The binder covered a mixed surface on subunit Rpo11 of the DNA-directed RNA polymerase from a Nitrososphaerales archaeon. Part of it was a β-sheet with exposed hydrophobic side chains, and part a neighbouring helix, with charged loops along the edges.

Target sequence: MMPNYLSKKDDVLEVRFVNEDIALADILHHELLKDEKVIFAGVAPSHPLLAENKLIIQSKGDPTKILLRSVERALATIKEMLDKTESILGKRGV

Starting antibody Fv: VH: QVQLVQSGAEVKKPGSSVKVSCKASGGSFSYYLISWVRQAPGQGLEWMGSIFPGYDYLNYAQKFQGRVTITADESTSTAYMELSSLRSEDTAVYYCARNDDPESVHWGQGTLVTVSS VL: DIQMTQSPSSVSASVGDRVTITCRASQGDTYNLNWYQQKPGKAPKLLIYAASKLVSGVPSRFSGSGSGTDFTLTISSLQPEDFATYYCQQKYNTQTFGQGTKVEIK

This is the structural model for those sequences.
């Protein structure tokens, strides 16, 4: 997932992404809701005529830092799943 | 200080619509999530939907999808909730609420809507 | 939408008793869970946010715990002013409340 647009005003961060990235945005949304400083995090259509969605983050403190640590938690989770999958499957296809 | 002031009590007939207003004072209206929550007599709290005016965010509870319309007027700092096709079970106190930070929620005074024949 | 199931629906207890209220989410990993106190004729008051964080000014006899799908509000020593109805609320993509738990003081 790569954001197409980032906008920050006061304590709110808006991230826009294409519809194909909605699953990755949902993972980040889930991690954001674990953060005690998050006032609101939500995913919504960006515009009815565009194939685009937005993730909106409002937080106490800097929402950019909140997003970055949520990304770090999401990456750690994915890495853990990768390691477990490799352990279960072994190195078959080498 | 944030205050949320709601429109007055209403009595409606089944099949009609009601529109409740919630005027916010203090702060930047467009940068706060406004939620609508109702409570029928003797019953629990029920979330209906939320609007984030400055970011065109709108989300409805599945139960109310198709009957509720939530809007906001940034120029008057007022959010609106309209519920259509009213039934007797829609008799409730309707609240607006706003989160300013994780430990601060501001509630309107509530608007009683009575649906009777 | 995530559903929140509270139990018990009511409890009668004496001053000084420990009261435990539980809340279960239909889907897991909800940390943005709030607990509210509501007295008759009043809007709800936030007690606990982020499952376990006590709001400034709320007495320390209130505590929250839990993660995933199962959450608990505890009142360690019930006081007369704690007569109220208590609600959990998840703030995932929706903001669903539990059905409430009425605490009555004998």
């Amino acid at each position: 997932m790569m954001p197409n647009y980032l906008s920050k005003k006061d304590d709110v961060l808006e991230v826009r992404f294409v519809n194909e990235d909605i699953a990755l945005a949902d993972i980040l949304h889930h991690e954001l809701l674990k953060d005690e400083k998050v006032i609101f995090a939500g995913v919504a259509p960006s515009h009815p005529l565009l194939a685009e969605n937005k993730l909106i983050i409002q937080s106490k403190g800097d929402p950019t830092k909140i997003l970055l640590r949520s990304v770090e938690r999401a990456l750690a989770t994915i890495k853990e799943m990768l390691d477990k999958t490799e352990s279960i499957l072994g190195k078959r296809g080498v | 200080q944030v205050q949320l002031v709601q429109s007055g009590a209403e009595v409606k007939k089944p099949g009609s619509s009601v529109k409740v207003s919630c005027k916010a004072s203090g702060g930047s209206f467009s940068y706060y999530l406004i939620s609508w929550v109702r409570q029928a007599p003797g019953q629990g709290l029920e979330w209906m939907g939320s609007i984030f005016p400055g970011y065109d965010y709108l989300n409805y509870a599945q139960k109310f999808q198709g009957r509720v319309t939530i809007t906001a007027d940034e120029s008057t700092s007022t959010a609106y909730m309209e519920l259509s096709s009213l039934r007797s079970e829609d008799t409730a106190v309707y609240y607006c609420a706003r989160n300013d930070d994780p430990e601060s929620v501001h509630w309107g005074q509530g608007t009683l809507v009575t649906v009777s024949s | 939408d995530i559903q929140m199931t509270q139990s018990p629906s009511s409890v009668s207890a004496s001053v000084g008793d420990r009261v435990t209220i539980t809340c279960r989410a239909s889907q897991g990993d909800t940390y943005n869970l709030n607990w509210y106190q509501q007295k008759p004729g009043k809007a709800p008051k936030l007690l606990i946010y982020a499952a376990s964080k006590l709001v400034s000014g709320v007495p320390s006899r209130f505590s929250g715990s839990g993660s995933g799908t199962d959450f608990t509000l505890t009142i360690s020593s019930l006081q007369p002013e704690d007569f109220a109805t208590y609600y959990c609320q998840q703030k995932y993509n929706t903001q669903t409340f539990g059905q409430g738990t009425k605490v009555e003081i004998k």

All structures and binding effects described here came from computation rather than measurement. Binder residues are marked HC or LC for the heavy or light chain and numbered sequentially along each, while unmarked residues belong to the target. Each candidate was compared with its parent, the best design up to that point.

The first candidate changed HC aspartate 101 to serine, in CDR-H3, where the aspartate only grazed Ile39. According to the model, this likely had no effect on binding. The serine stayed just as peripheral, while HC Glu103 formed a salt bridge with Lys60 and HC Pro102 replaced LC Lys53 in packing against Glu36. The starting design remained the parent.

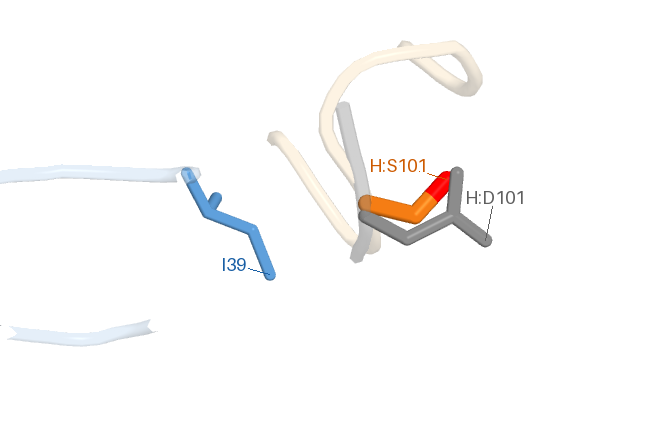
HC aspartate 101 to serine near Ile39, with the old side chain gray, the new one orange and target residues blue. In every panel, a dashed line is a polar contact in that particular model; the text counts only contacts that most of the models share.

The mutation of HC tyrosine 57 to valine replaced a CDR-H2 ring that lay across Phe40, Gly42 and Ala44. With it, the predicted association deteriorated, and no reliable pose emerged. Glycine and alanine leave a flat patch on a sheet, which a broad ring probably covered better than a short, branched side chain could.

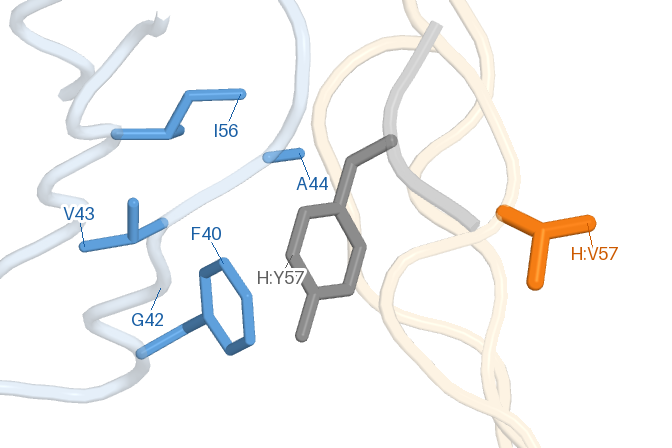
HC tyrosine 57 to valine, overlaid on the parent's pose, with Phe40, Gly42 and Ala44.

In CDR-L1, LC asparagine 32 to leucine altered a residue resting against Leu33. Computed affinity was neither raised nor lowered. The leucine touched Leu33 and Val38 and made a backbone-to-backbone hydrogen bond with Leu33, but the extra contact earned it no place in the parent.

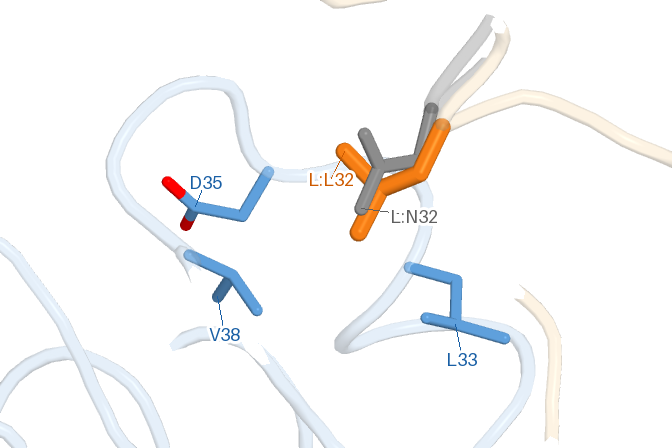
LC asparagine 32 to leucine beside Leu33 and Val38.

HC tyrosine 55 to tryptophan enlarged a CDR-H2 ring that contacted Val12 and Ile56, at a position that also hydrogen-bonded to Lys54 through the backbone. It was predicted to preserve affinity. The tryptophan kept those interactions and reached Lys9 and Glu14, suggesting room for a larger ring but little reward for covering charged neighbours. The tyrosine was retained.

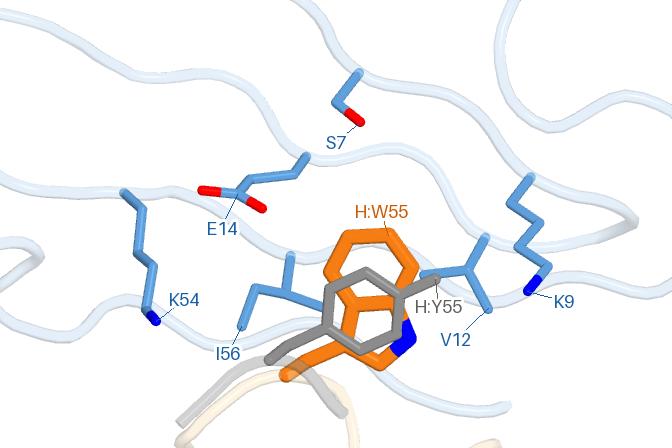
HC tyrosine 55 to tryptophan among Lys9, Val12, Glu14, Lys54 and Ile56.

LC tyrosine 31 to leucine removed a CDR-L1 ring that leaned on Lys34. It produced equivalent binding in the model, leaving the parent unchanged. The leucine merely brushed Leu33 and Lys34, so the ring's contact had apparently contributed little.

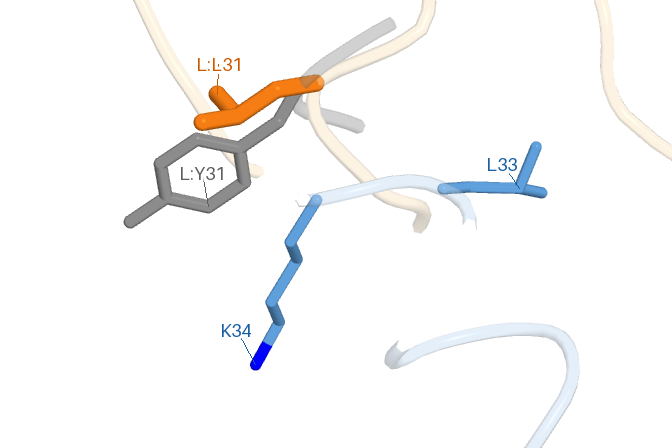
LC tyrosine 31 to leucine near Leu33 and Lys34.

HC phenylalanine 52 to tryptophan concerned a CDR-H2 residue nestled among Val12, Phe40, Ile56 and Gln58. Predicted binding by this candidate trailed that of the parent, and the model could not place it with confidence. The larger indole may have been too bulky for a space that suited a phenyl ring.

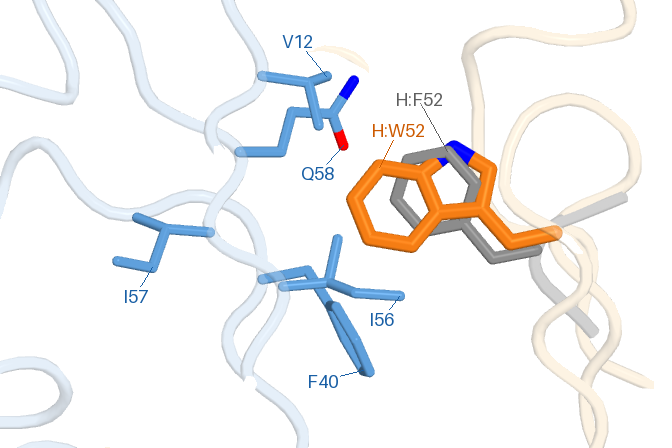
HC phenylalanine 52 to tryptophan with Val12, Phe40, Ile56 and Gln58.

HC leucine 33 to valine shortened a CDR-H1 side chain that pressed on Phe40. From what the model said, it likely enhanced binding, and this candidate became the parent. The valine still met Phe40, and packing against Glu36 passed from LC Lys53 to HC Pro102. A compact side chain may have let the loops settle more comfortably, although the contacts alone did not explain the gain.

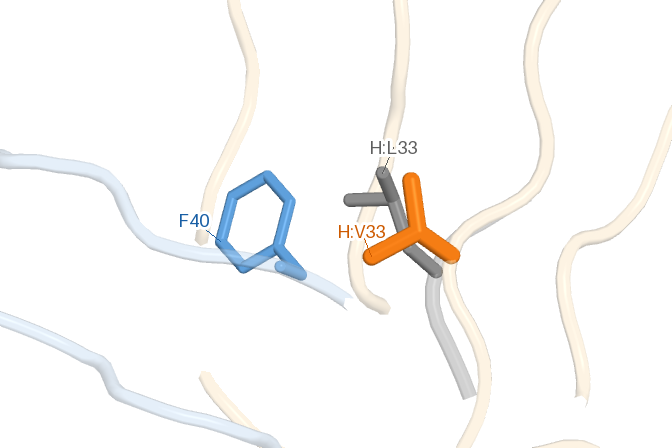
HC leucine 33 to valine against Phe40.

HC phenylalanine 52 to tyrosine added a hydroxyl to the ring, which in this parent touched Phe40, Ile56 and Gln58. The modelled association deteriorated sharply, with no dependable pose. Burying a hydroxyl without a partner is costly, and this result, together with the tryptophan's, suggested a site intolerant of added size or polarity.

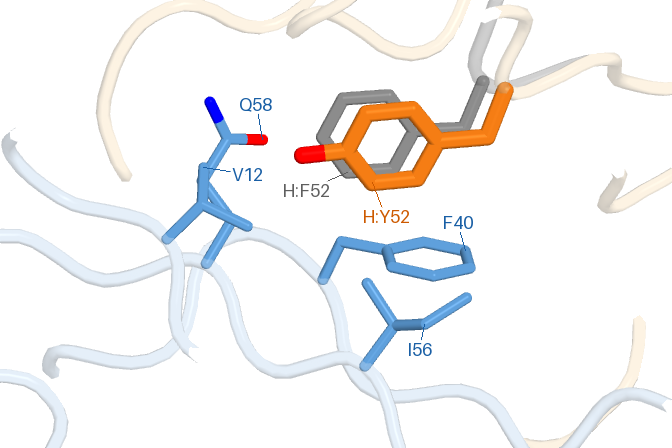
HC phenylalanine 52 to tyrosine with Val12, Phe40, Ile56 and Gln58.

In CDR-H3, HC proline 102 to tyrosine replaced a residue that fitted against Glu36, Lys37, Ile39 and Lys60. Predicted affinity was lowered. The tyrosine kept only Glu36 and Lys60, and HC Tyr55 lost contact with Glu14. Proline's compact ring and constrained backbone probably held the loop close to the target.

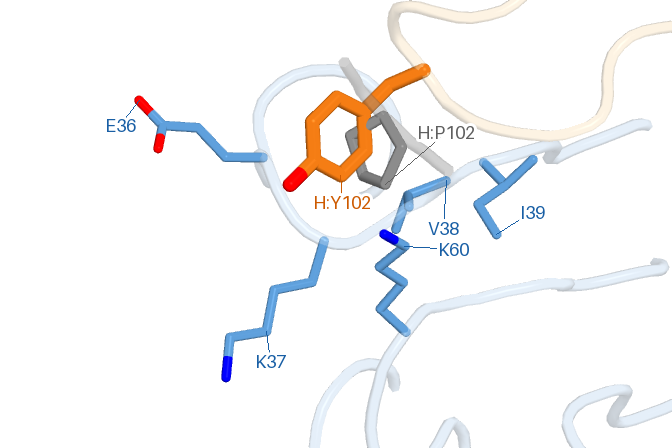
HC proline 102 to tyrosine beside Glu36, Lys37, Ile39 and Lys60.

HC tyrosine 31 to asparagine altered a CDR-H1 residue that lay on Lys9 and made a backbone hydrogen bond to Gln58. It was predicted to enhance affinity and was carried forward. The asparagine kept the Gln58 bond and exchanged the Lys9 contact for a hydrogen bond to Asp11. A small amide seemed to suit this charged edge, even though HC Phe52 lost its packing on Gln58 and HC Tyr55 its packing on Glu14.

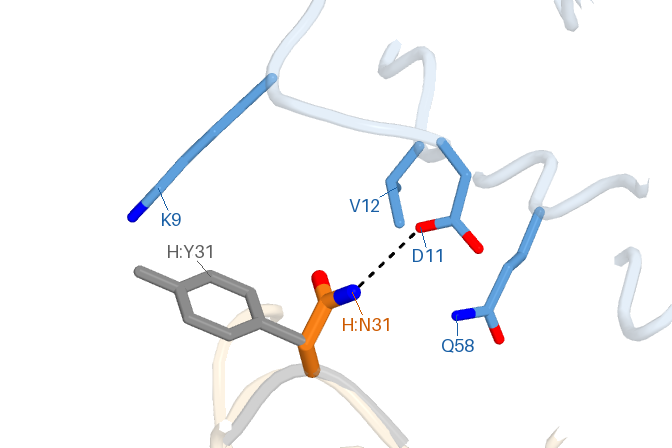
HC tyrosine 31 to asparagine with Lys9, Asp11 and Gln58.

LC aspartate 29 to glutamate lengthened a CDR-L1 residue that touched His30, hydrogen-bonded to it through the backbone and formed a salt bridge with Lys34. The computed binding was equivalent, and the aspartate stayed. The glutamate kept only the packing on His30, while HC Phe52 regained Gln58. The lost polar interactions were perhaps too exposed to water to be worth much.

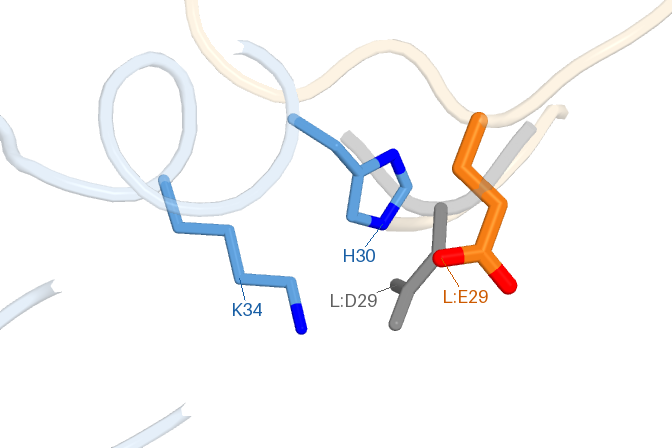
LC aspartate 29 to glutamate near His30 and Lys34.

HC asparagine 99 to alanine trimmed a CDR-H3 residue that scarcely reached Ile39. Predicted binding resembled that of the parent, which was kept. The alanine was equally marginal, implying that the amide was dispensable.

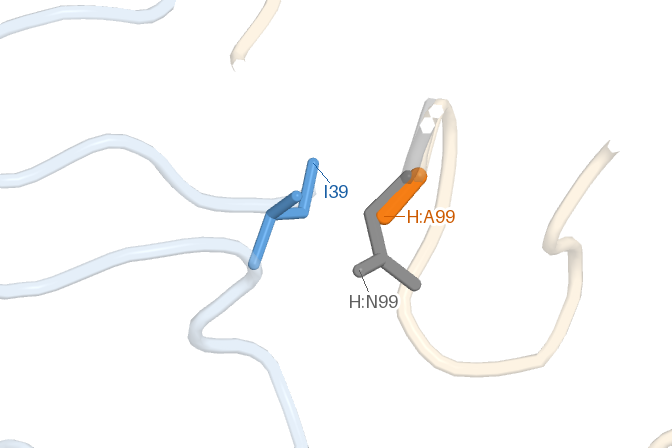
HC asparagine 99 to alanine near Ile39.

LC lysine 91 to arginine exchanged one basic residue for another in CDR-L3, where the lysine skimmed Leu33 and Ile39. By the model's account, it likely left binding unaffected, and it was not adopted. The arginine skimmed Val38 and Ile39, neither of which offered it a complementary charge.

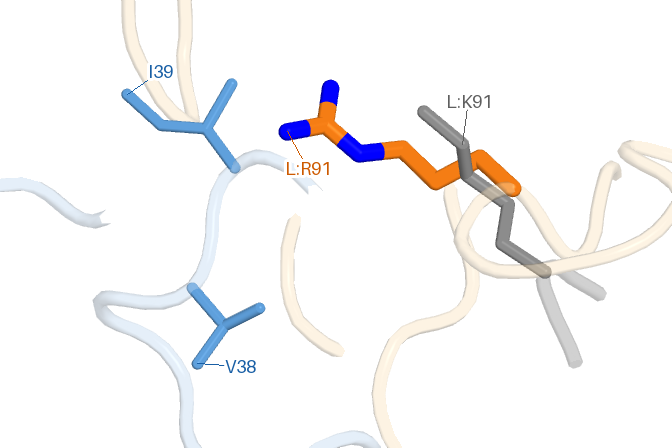
LC lysine 91 to arginine near Val38 and Ile39.

HC aspartate 101 to glutamate extended a side chain that by now formed a salt bridge with Lys60. The predicted association seemed to hold, and the parent stood. The glutamate kept the bridge and HC Glu103 added another, so a second acid on the same lysine apparently offered little.

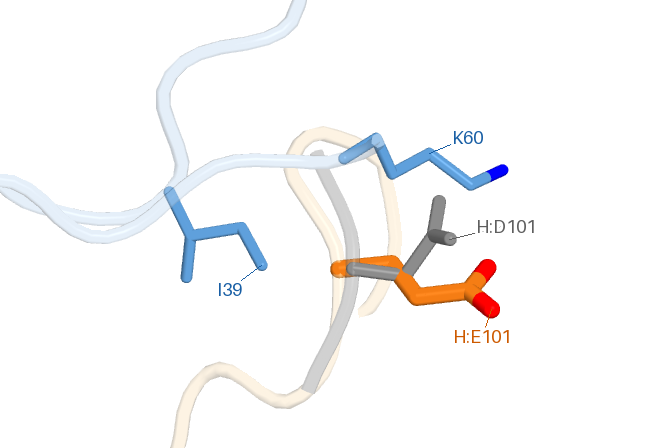
HC aspartate 101 to glutamate with Ile39 and Lys60.

One candidate combined LC tyrosine 31 to proline with LC alanine 51 to threonine. The tyrosine had rested on Lys34, whereas the alanine, in CDR-L2, had no stable contact with the target. Computed affinity was raised, and both mutations entered the parent.

The proline lay along the helix against His30, Leu33 and Lys34, while the threonine made no lasting contact. LC Asn32 gained a hydrogen bond to the Leu33 backbone, and HC Tyr55 regained Glu14. LC Asp29 traded its backbone bond to His30 for a side-chain one and lost its bridge to Lys34. Proline may have shaped CDR-L1 to the helix, but neither mutation was tested alone, so the gain could be credited only to the pair.

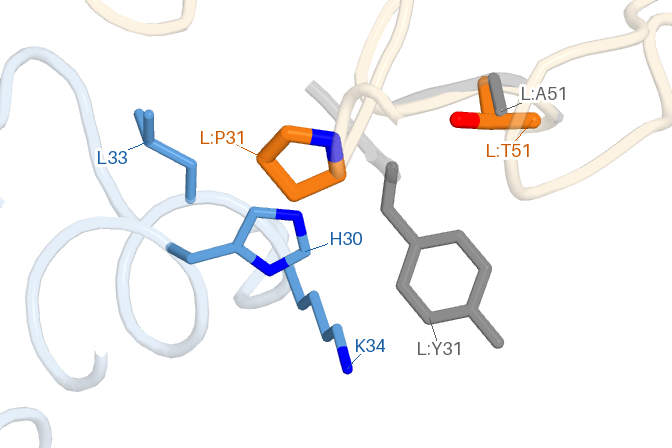
LC tyrosine 31 to proline and LC alanine 51 to threonine, with the old binder overlaid on the new pose beside His30, Leu33 and Lys34.

HC aspartate 101 to serine was then tried in this parent, where the aspartate was paired with Lys60. It was predicted to preserve affinity and was not taken up. The serine gave up the salt bridge and only grazed Ile39, while HC Pro102 gained Glu36 and LC Asp29 recovered its backbone bond to His30. As with the earlier changes here, the charge appeared optional.

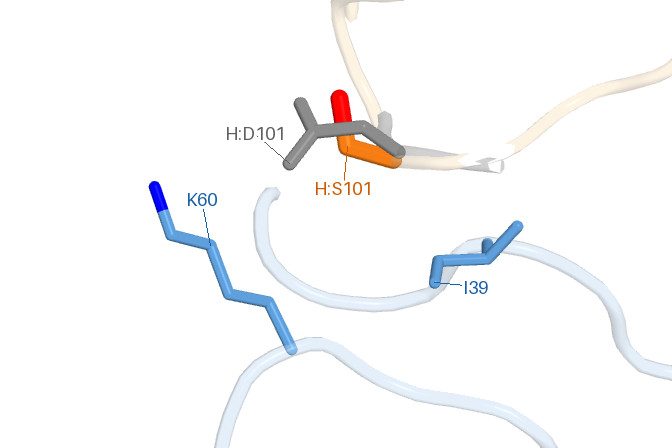
HC aspartate 101 to serine with Ile39 and Lys60.

HC aspartate 56 to glycine removed a CDR-H2 side chain that lightly touched Lys54. It produced equivalent predicted binding, and the parent was retained. The glycine made slight contact with Ala44, and LC Tyr92 lost a hydrogen bond to the Asp26 backbone. Neither that bond nor the aspartate seemed essential.

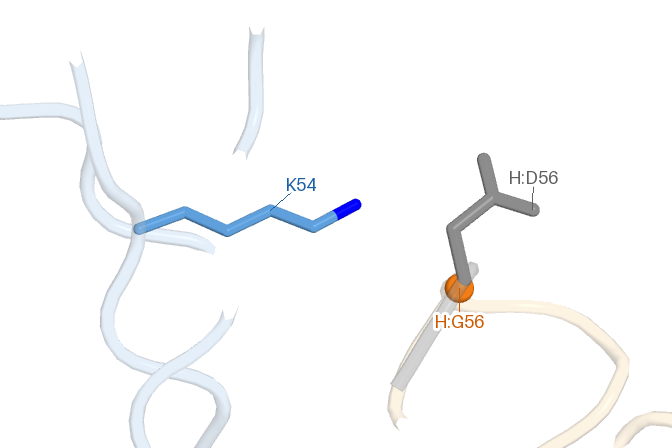
HC aspartate 56 to glycine near Lys54.

The best design overall therefore carried HC leucine 33 to valine, HC tyrosine 31 to asparagine, LC tyrosine 31 to proline and LC alanine 51 to threonine. It was predicted to bind far better than the starting antibody, with a confidently modelled interface.

Final design: VH: QVQLVQSGAEVKKPGSSVKVSCKASGGSFSNYVISWVRQAPGQGLEWMGSIFPGYDYLNYAQKFQGRVTITADESTSTAYMELSSLRSEDTAVYYCARNDDPESVHWGQGTLVTVSS VL: DIQMTQSPSSVSASVGDRVTITCRASQGDTPNLNWYQQKPGKAPKLLIYATSKLVSGVPSRFSGSGSGTDFTLTISSLQPEDFATYYCQQKYNTQTFGQGTKVEIK

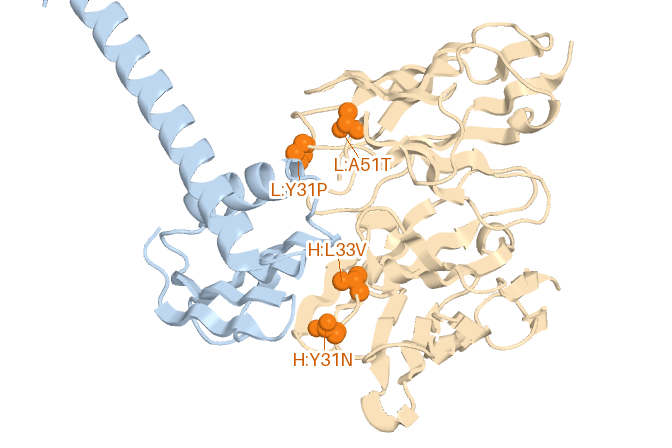
The final complex, with the target pale blue, the binder pale orange and the side chains that differ from the start shown as orange spheres.

The predictions favoured aromatic cover of the target's sheet around Phe40 and Ile56, supplied by phenylalanine at HC 52, tyrosine at HC 57 and either tyrosine or tryptophan at HC 55. Around this core they preferred compact residues: valine at HC 33 against Phe40, asparagine at HC 31 bonding to Asp11, and proline at HC 102 against Lys37, Ile39 and Lys60. On the helix they favoured proline at LC 31, in company with threonine at LC 51, while LC Asn32 and LC Tyr92 also contacted Leu33.

The changes to avoid were a larger or more polar ring at HC 52, a small side chain such as valine at HC 57, and a bulky aromatic in place of HC Pro102. Adding or removing salt bridges at the rim made little predicted difference, suggesting that this surface rewarded close fit more than extra charge pairs.